# Side-chain chemistry of a minibinder against a Schistosoma Rho-GAP protein

The target, a Rho-GAP domain-containing protein from Schistosoma (possibly one domain of it): MILFIIFIIIDNYSLNSEKWSLEVLTGALKLFFRELKEPLITFKIYPEVDQLLGDNDIAPDLKVIRMRELINSMPVPHINTSRIFFHHLYRVMQLSSINQMHSYNLAIVFGPSLIWPEVESVAYRALKSVQVPCIEYLLTHVEEIFGPVTPPPVIS

The starting minibinder, 68 residues long: MSKEEEDIKFLKTFIKDFIEYLLKNAEKFGLDIDDPEDVAVGFIMFLNYLLNTDPSKYLRVLKIMKDS

Predicted starting complex, target first:
């Protein structure tokens, strides 16, 4: 991972613009999450997350409790990284009045990098229907799922 | 310079800034730069740093990623 990023920087002394397309650079930014062995929202909980999001009969306060339980059933590194990332995104949303980075826009940007199914099948076309709603739901309920948002230490 | 060329130059600088941030701070935060999980944590920490110090830069990155 870091070697790929170093190659991008070193190759800055080469002015061959075709290697530096916007798609290559935006793809490199997404690699920080995709180089994990599996998505941040793990394969194991993916089917249960999908089912819970589609359950419109469950009471809303029970739904958020069950989502919190699913998130907390993941391996500790996935829980901890999800907490710091969703706390971060919550802070970004606090600036939404001046930046248009509402929960939907952030879910579009990051969803494909944070959750995907283990098996790419004929249902791959429905992938967007889980990725965006999942991230949007988590962003709507950050403190209920991941705990209270505390300011990070200032590092100058 | 076209809009796309400006965005490319901007993203190259952003990636360079992240690598410098990670290398400068990895030991201090106990991050192993050869571990992909730790690099992801370092990236999140960098995004938090930018949100506090230069939010317009970070928001520009988000807009470029959304539009791509």
């Amino acid at each position: 991972m870091i070697l790929f990023i170093i190659f991008i920087i070193i190759d800055n002394y080469s002015l061959n613009s075709e290697k530096w397309s916007l798609e290559v650079l935006t793809g490199a930014l997404k690699l920080f999450f995709r180089e994990l062995k599996e998505p941040l929202i793990t394969f194991k909980i993916y089917p249960e997350v999908d089912q819970l999001l589609g359950d419109n009969d469950i009471a809303p306060d029970l739904k958020v409790i069950r989502m919190r339980e699913l998130i907390n059933s993941m391996p500790v590194p996935h829980i901890n990284t999800s907490r710091i990332f969703f706390h971060h995104l919550y802070r970004v949303m606090q600036l939404s009045s001046i930046n248009q980075m509402h929960s939907y826009n952030l879910a579009i940007v990051f969803g494909p990098s944070l959750i995907w199914p283990e098996v790419e099948s004929v249902a791959y076309r429905a992938l967007k229907s889980v990725q965006v709603p999942c991230i949007e739901y988590l962003l709507t309920h950050v403190e209920e799922i991941f705990g209270p948002v505390t300011p990070p230490p200032v590092i100058s | 310079m076209s809009k796309e060329e400006e965005d490319i130059k901007f993203l190259k600088t952003f990636i360079k800034d992240f690598i410098e941030y990670l290398l400068k701070n990895a030991e201090k935060f106990g991050l192993d730069i050869d571990d992909p999980e730790d690099v992801a944590v370092g990236f999140i920490m960098f995004l938090n740093y930018l949100l506090n110090t230069d939010p317009s830069k970070y928001l520009r990155v988000l807009k470029i990623m959304k539009d791509s």

The site was mostly helical and hydrophobic. Binder helix 1 lay along target Ile6, Leu25 and Leu29. Helix 2 crossed target Phe32 and Phe33 on its way to His88, and helix 3 reached target Asn99, Met101 and Phe110. Nothing was tested at the bench: all structures and effects on binding were computed.

Each round applied a pair of edits to the best design so far. Edited residues always belong to the binder.

## Helix 1 and the hydrophobic face of helix 2

Round 1 put isoleucine in place of Lys12 and arginine in place of Ile19. Predicted affinity was seemingly lower than that of the starting design. Ile12 kept target Leu25 and traded Trp20 for Tyr13. Arg19 left target Ile5 and Ile6 for Phe7 and a salt bridge to Asp11. That charge pair may not have repaid the lost hydrophobic packing, and neither edit was kept.

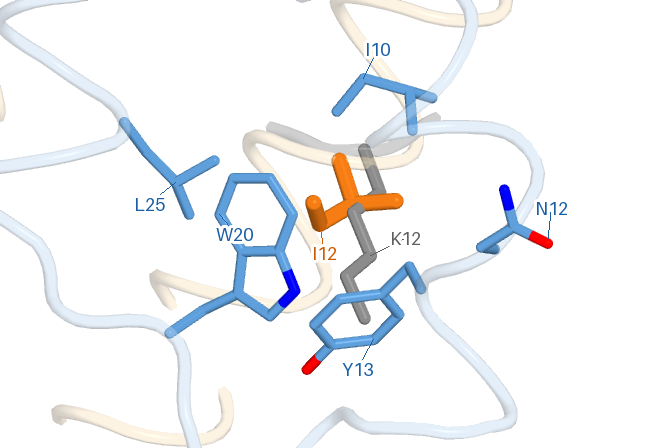
Isoleucine in place of Lys12 near target Tyr13, Trp20 and Leu25, with the old side chain gray, the new one orange and target residues blue. The close-ups each come from a single predicted structure, whose polar contacts are dashed; a bond that most other predictions lack is treated as absent in the text.

Round 2 tried methionine in place of Phe18 and leucine in place of Phe43. A note on this pair: predicted binding went down, so it was dropped. Met18 still met target Phe32, and Leu43 both Phe32 and Phe33, but binder Val39 lost touch with Phe32. Aliphatic chains perhaps fitted this aromatic patch less closely than rings.

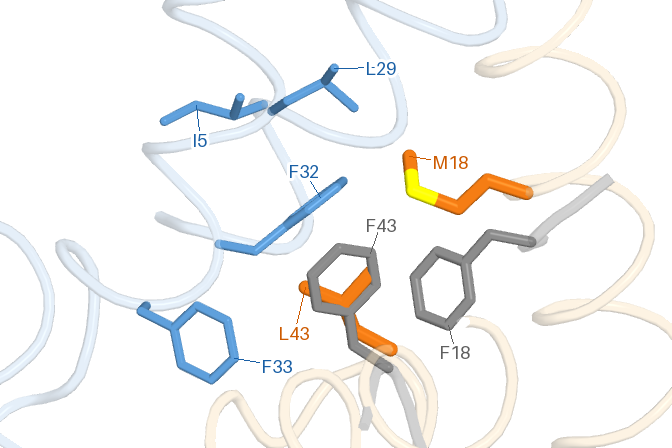
Leucine in place of Phe43 and methionine in place of Phe18, with target Leu29, Phe32 and Phe33.

Round 3 used glutamate in place of Leu51 and serine in place of Lys63. After these edits, predicted affinity was far lower, and they were discarded. The variant could not be placed reliably on the target. Leu51 had nestled among target His88, Arg91, Val92 and Leu95, whereas Lys63 only grazed Met101, so the cost of burying a carboxylate seemed the likelier cause.

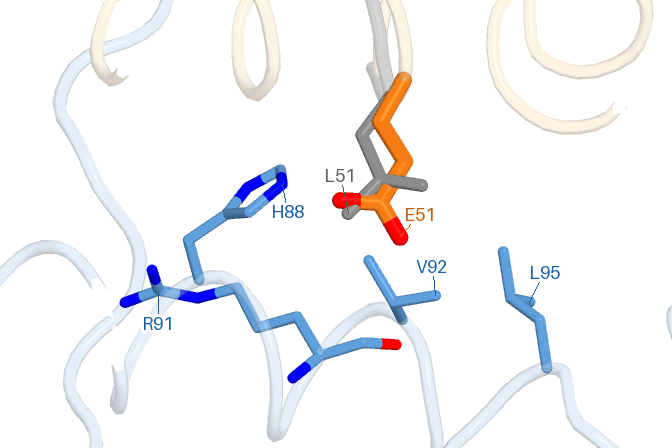
Glutamate in place of Leu51, overlaid on the earlier pose beside target His88, Arg91, Val92 and Leu95.

Round 4 combined isoleucine in place of Lys12 with asparagine in place of Ser68. Engagement with the target likely intensified, according to the model. Ile12 covered target Trp20 and Leu25 as lysine had, but without the charge, while Asn68 rested against target Leu22, which serine had hardly reached. Both edits were carried forward. Neither earned sole credit, though the result cast suspicion on Arg19 in round 1.

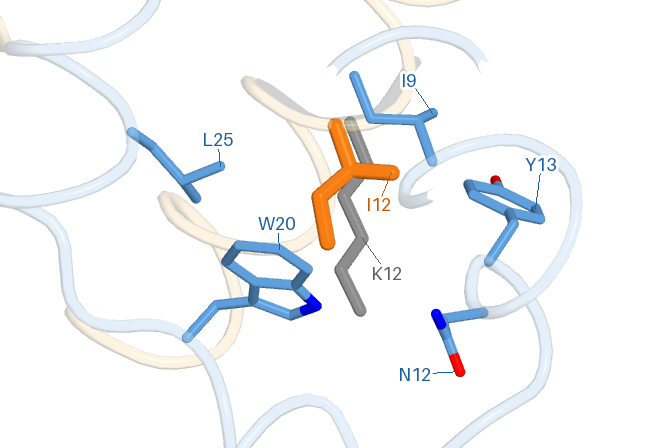
Isoleucine in place of Lys12, with target Tyr13, Trp20 and Leu25.

Round 5 put leucine in place of Ile19 and isoleucine in place of Leu47. Computed affinity appeared far lower than that of the best design so far, and the pair was dropped. No dependable binding mode emerged. Ile19 had only skimmed target Ile6 and Ile9, while Leu47 lay against His88. Branching nearer the backbone may have been awkward at position 47, but the contacts did not explain so large a loss.

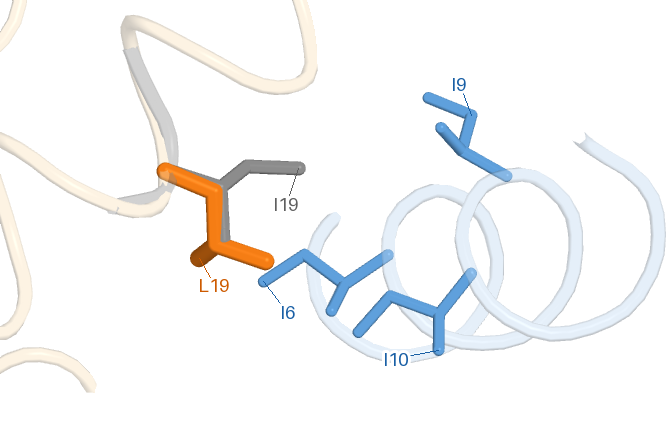
Leucine in place of Ile19, overlaid on the earlier pose near target Ile6, Ile9 and Ile10.

## The contact faces of helices 1 and 3

Round 6 tried leucine in place of Ile15 and phenylalanine in place of Leu59. For this pair, predicted binding went up. Leu15 kept target Leu29 and added Ile6, and Phe59 kept target Asn99 and added Leu95. Binder Leu22 and Val39 also picked up target Leu3. Both new side chains plausibly covered more hydrophobic surface, and both were kept.

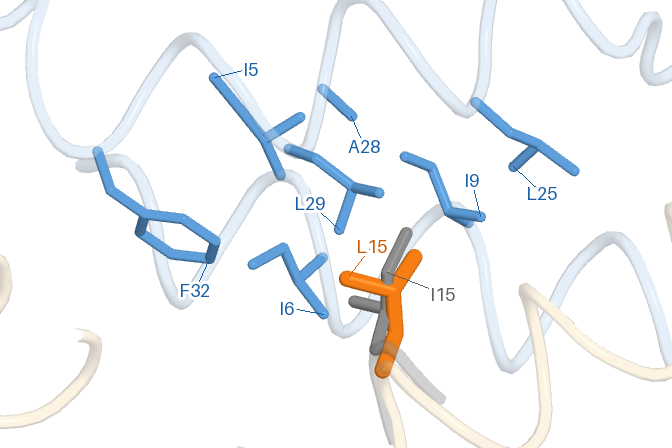
Leucine in place of Ile15, with target Ile6, Leu25, Leu29 and Phe32.

Round 7 used lysine in place of Leu11 and tyrosine in place of Phe18. After these edits, modelled affinity was much lower, and neither was retained. The binder's position became uncertain. Leu11 had leaned on target Leu25 and Phe18 on target Phe32, so the new charge, the new hydroxyl or both probably faced a surface with no polar partner.

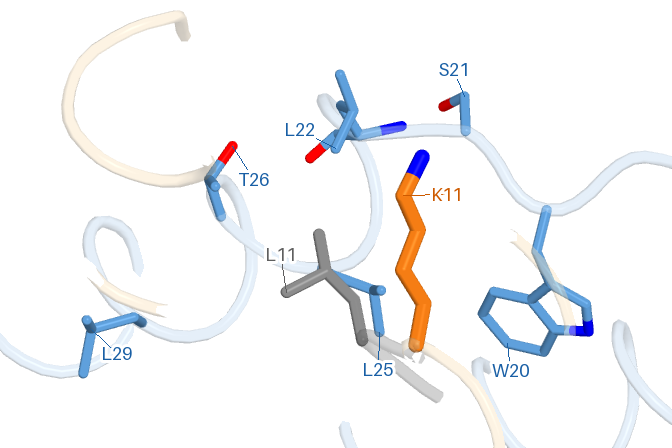
Lysine in place of Leu11, with target Leu22, Leu25 and Leu29.

Round 8 put alanine in place of Glu37 and leucine in place of Phe59. Predicted engagement likely faded, and the edits were set aside. Ala37 scarcely reached target Leu36, which the longer glutamate had packed against. Leu59 kept target Asn99 but gave up Leu95. Either loss of packing could have mattered.

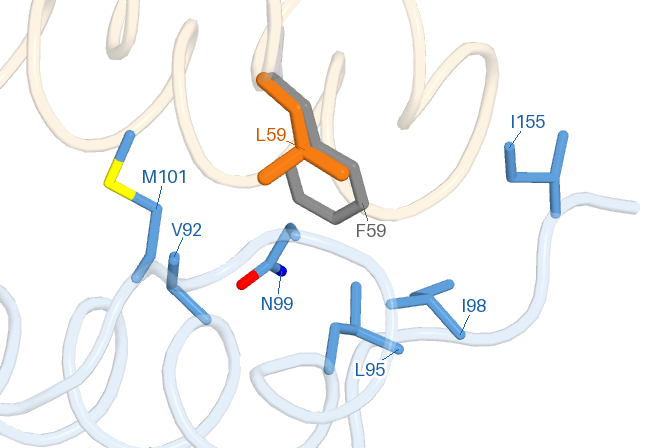
Leucine in place of Phe59, with target Val92, Leu95 and Asn99.

Round 9 paired arginine in place of Asn52 with leucine again in place of Phe59. Predicted affinity was seemingly lower than that of the best design so far, which stood. Arg52 lost asparagine's hydrogen bond to target Arg91 and merely brushed Pro153 and Ile155, while Leu59 again lost target Leu95. The repeated decline suggested a benefit from the ring at 59, although that edit was never tested alone.

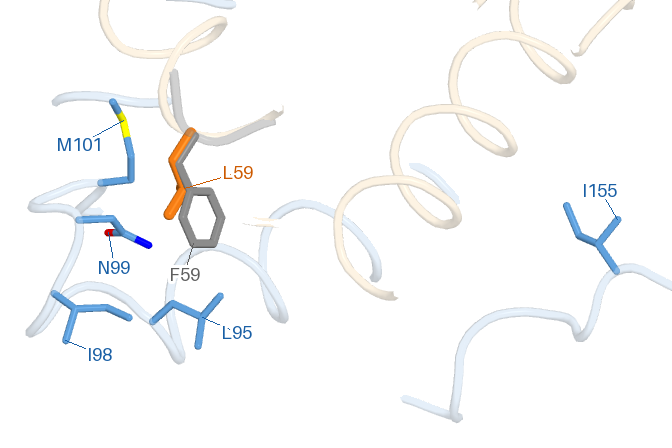
Leucine in place of Phe59, with target Leu95, Asn99 and Ile155.

## The target's aromatic patch and the rim around it

Round 10 tried valine in place of Ala40 and tyrosine in place of Phe43. A note on these edits: computed binding went up. Alanine had hardly reached the target, whereas Val40 fitted against its Phe32, Phe33 and Leu36. Tyr43 preserved the packing on both target rings and hydrogen-bonded to the backbone of target Leu29. Filling a gap and adding a satisfied hydroxyl could each have helped, even though binder Ile44 lost target Phe33. Both edits were carried forward.

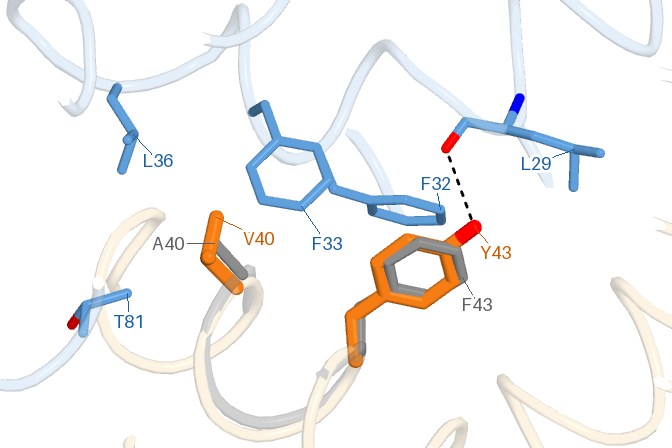
Tyrosine in place of Phe43 and valine in place of Ala40, with target Leu29, Phe32, Phe33 and Leu36.

Round 11 used isoleucine in place of Lys9 and leucine in place of Ile33. After these edits, predicted affinity was about the same, so they were not adopted. Ile9, in helix 1, met target Tyr13 just as lysine had. Leu33, in a loop, made firmer contact with target Leu3, but extra packing at this edge apparently counted for little.

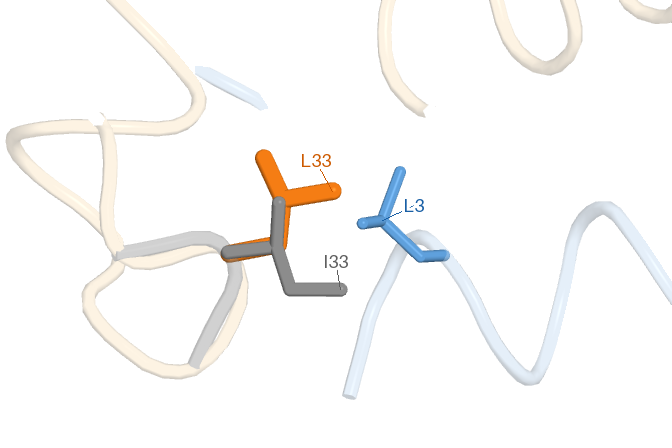
Leucine in place of Ile33, beside target Leu3.

Round 12 put leucine in place of Lys9 and threonine in place of Asn48. Modelled engagement likely remained steady, leaving the best design so far unchanged. Leu9 kept target Tyr13. Thr48, in helix 2, no longer packed against target His88 but retained the hydrogen bond, which may have been the more useful part of that contact.

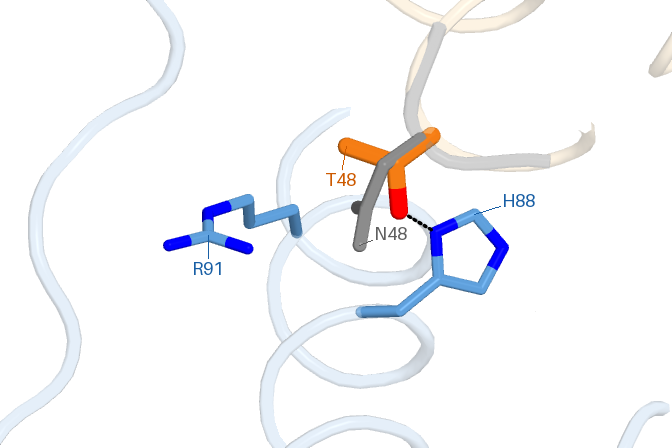
Threonine in place of Asn48, with target His88 and Arg91.

Round 13 tried tyrosine in place of Pro36 and methionine in place of Val40. Predicted affinity seemed far lower than that of the best design so far, and both were dropped. Pro36 had touched target Glu35, and Val40 the aromatic patch. The binder shifted, and neither replacement held a stable contact. This end of helix 2 probably lacked room for the added bulk.

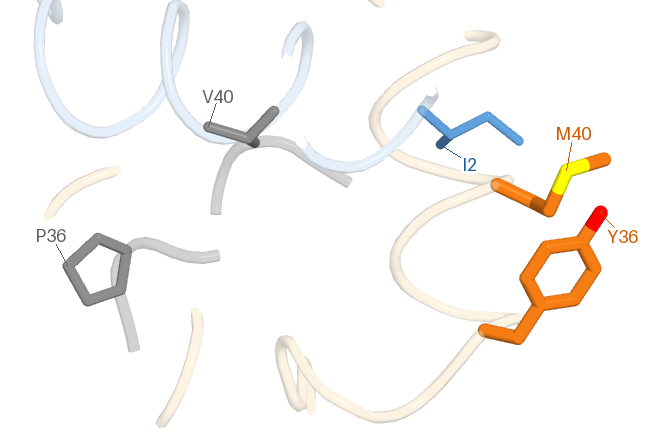
Methionine in place of Val40 and tyrosine in place of Pro36, with the old binder overlaid on the new pose and target Ile2 drawn.

## Helices 1 and 2 on either side of target Leu29

Round 14 used leucine in place of Ile8 and valine in place of Phe14. For this pair, predicted binding roughly stayed put, and it was not kept. Leu8 retained target Leu22 and Leu25 while exchanging Trp20 for Tyr13 and Ser21. The shorter Val14 nearly lost target Leu29. Either both changes were minor or they offset each other.

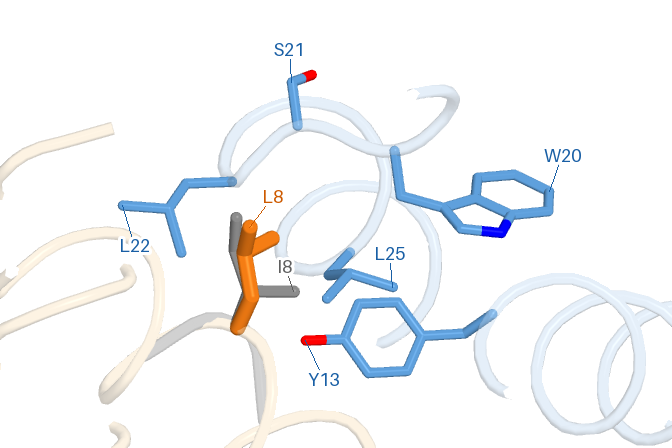
Leucine in place of Ile8, with target Tyr13, Trp20, Leu22 and Leu25.

Round 15 put serine in place of Leu15 and leucine in place of Glu37. After these edits, computed affinity was far lower, and they were discarded. Leu15 had bridged target Ile6, Leu29 and Phe32, whereas the small, polar serine only grazed Leu29. Leu37 kept target Leu36 and added Pro77 and Thr81, so the gap left at position 15 was the more plausible cause.

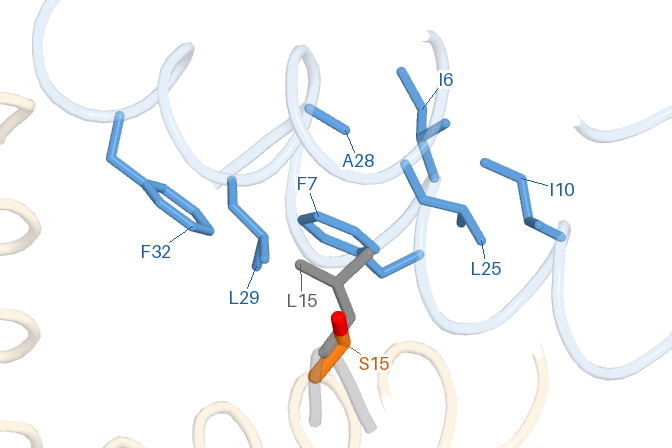
Serine in place of Leu15, with target Ile6, Leu29 and Phe32.

Round 16 tried arginine in place of Pro36 and isoleucine in place of Tyr43. Engagement was predicted to fade sharply, and neither edit was kept. No trustworthy pose remained. Isoleucine could supply neither the ring against target Phe32 and Phe33 nor the hydrogen bond to Leu29. Arginine might have paired with target Glu35, but its bulk, or the loss of proline's rigidity, may have unsettled the start of helix 2.

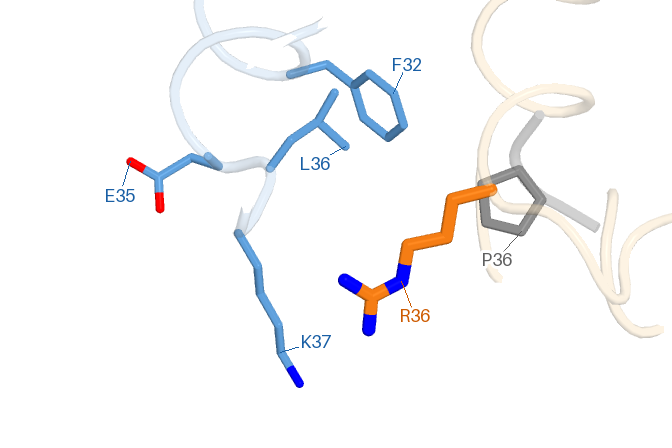
Arginine in place of Pro36, with target Phe32, Glu35 and Lys37.

Round 17 used valine in place of Ile12 and tyrosine in place of Leu47. Predicted affinity was seemingly about that of the best design so far, which stood. Val12 kept target Tyr13 and Leu25 but lost Ile10. Tyr47 reached beyond target His88 to Phe85 and Phe110, while binder Leu51 lost target Val92. There was apparently room for a ring at 47, though gains and losses may have cancelled.

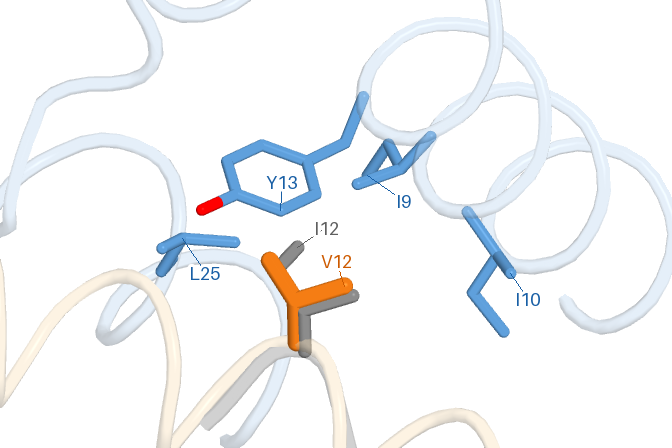
Valine in place of Ile12, with target Ile10, Tyr13 and Leu25.

## The whole interface

The best design overall came from round 10 and was predicted to bind far better than the start. It carried Ile12, Leu15, Val40, Tyr43, Phe59 and Asn68.

Its sequence: MSKEEEDIKFLITFLKDFIEYLLKNAEKFGLDIDDPEDVVVGYIMFLNYLLNTDPSKYFRVLKIMKDN

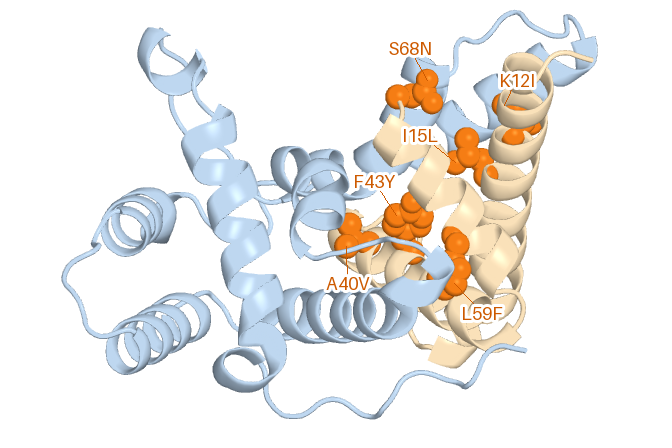
The final complex, with the target pale blue, the binder pale orange and the side chains that differ from the start as orange spheres.

Because edits came in pairs, preferences at single positions remain inferences. On binder helix 1, the predictions favored aliphatic side chains at 11, 12 and 15, along the target surface running from Ile6 to Leu25 and Leu29, with phenylalanine at 18. On helix 2 they favored proline at 36, a compact valine at 40 and an aromatic ring at 43, preferably tyrosine, against target Phe32 and Phe33. Near target His88 they favored a hydrogen-bonding side chain at binder position 48 and leucine at 51, while 47 accepted leucine or tyrosine. On helix 3 they favored phenylalanine at 59, reaching target Leu95.

The predictions argued against charge at binder positions 11, 19 or 51, a small polar residue at 15, extra bulk at 36 and 40, and removing the rings at 18 and 43. Even leucine at 19 together with isoleucine at 47 fared badly. Added hydrophobicity at the rim, as at position 9, brought no predicted gain; what the predictions rewarded was a close fit to the hydrophobic center of the site.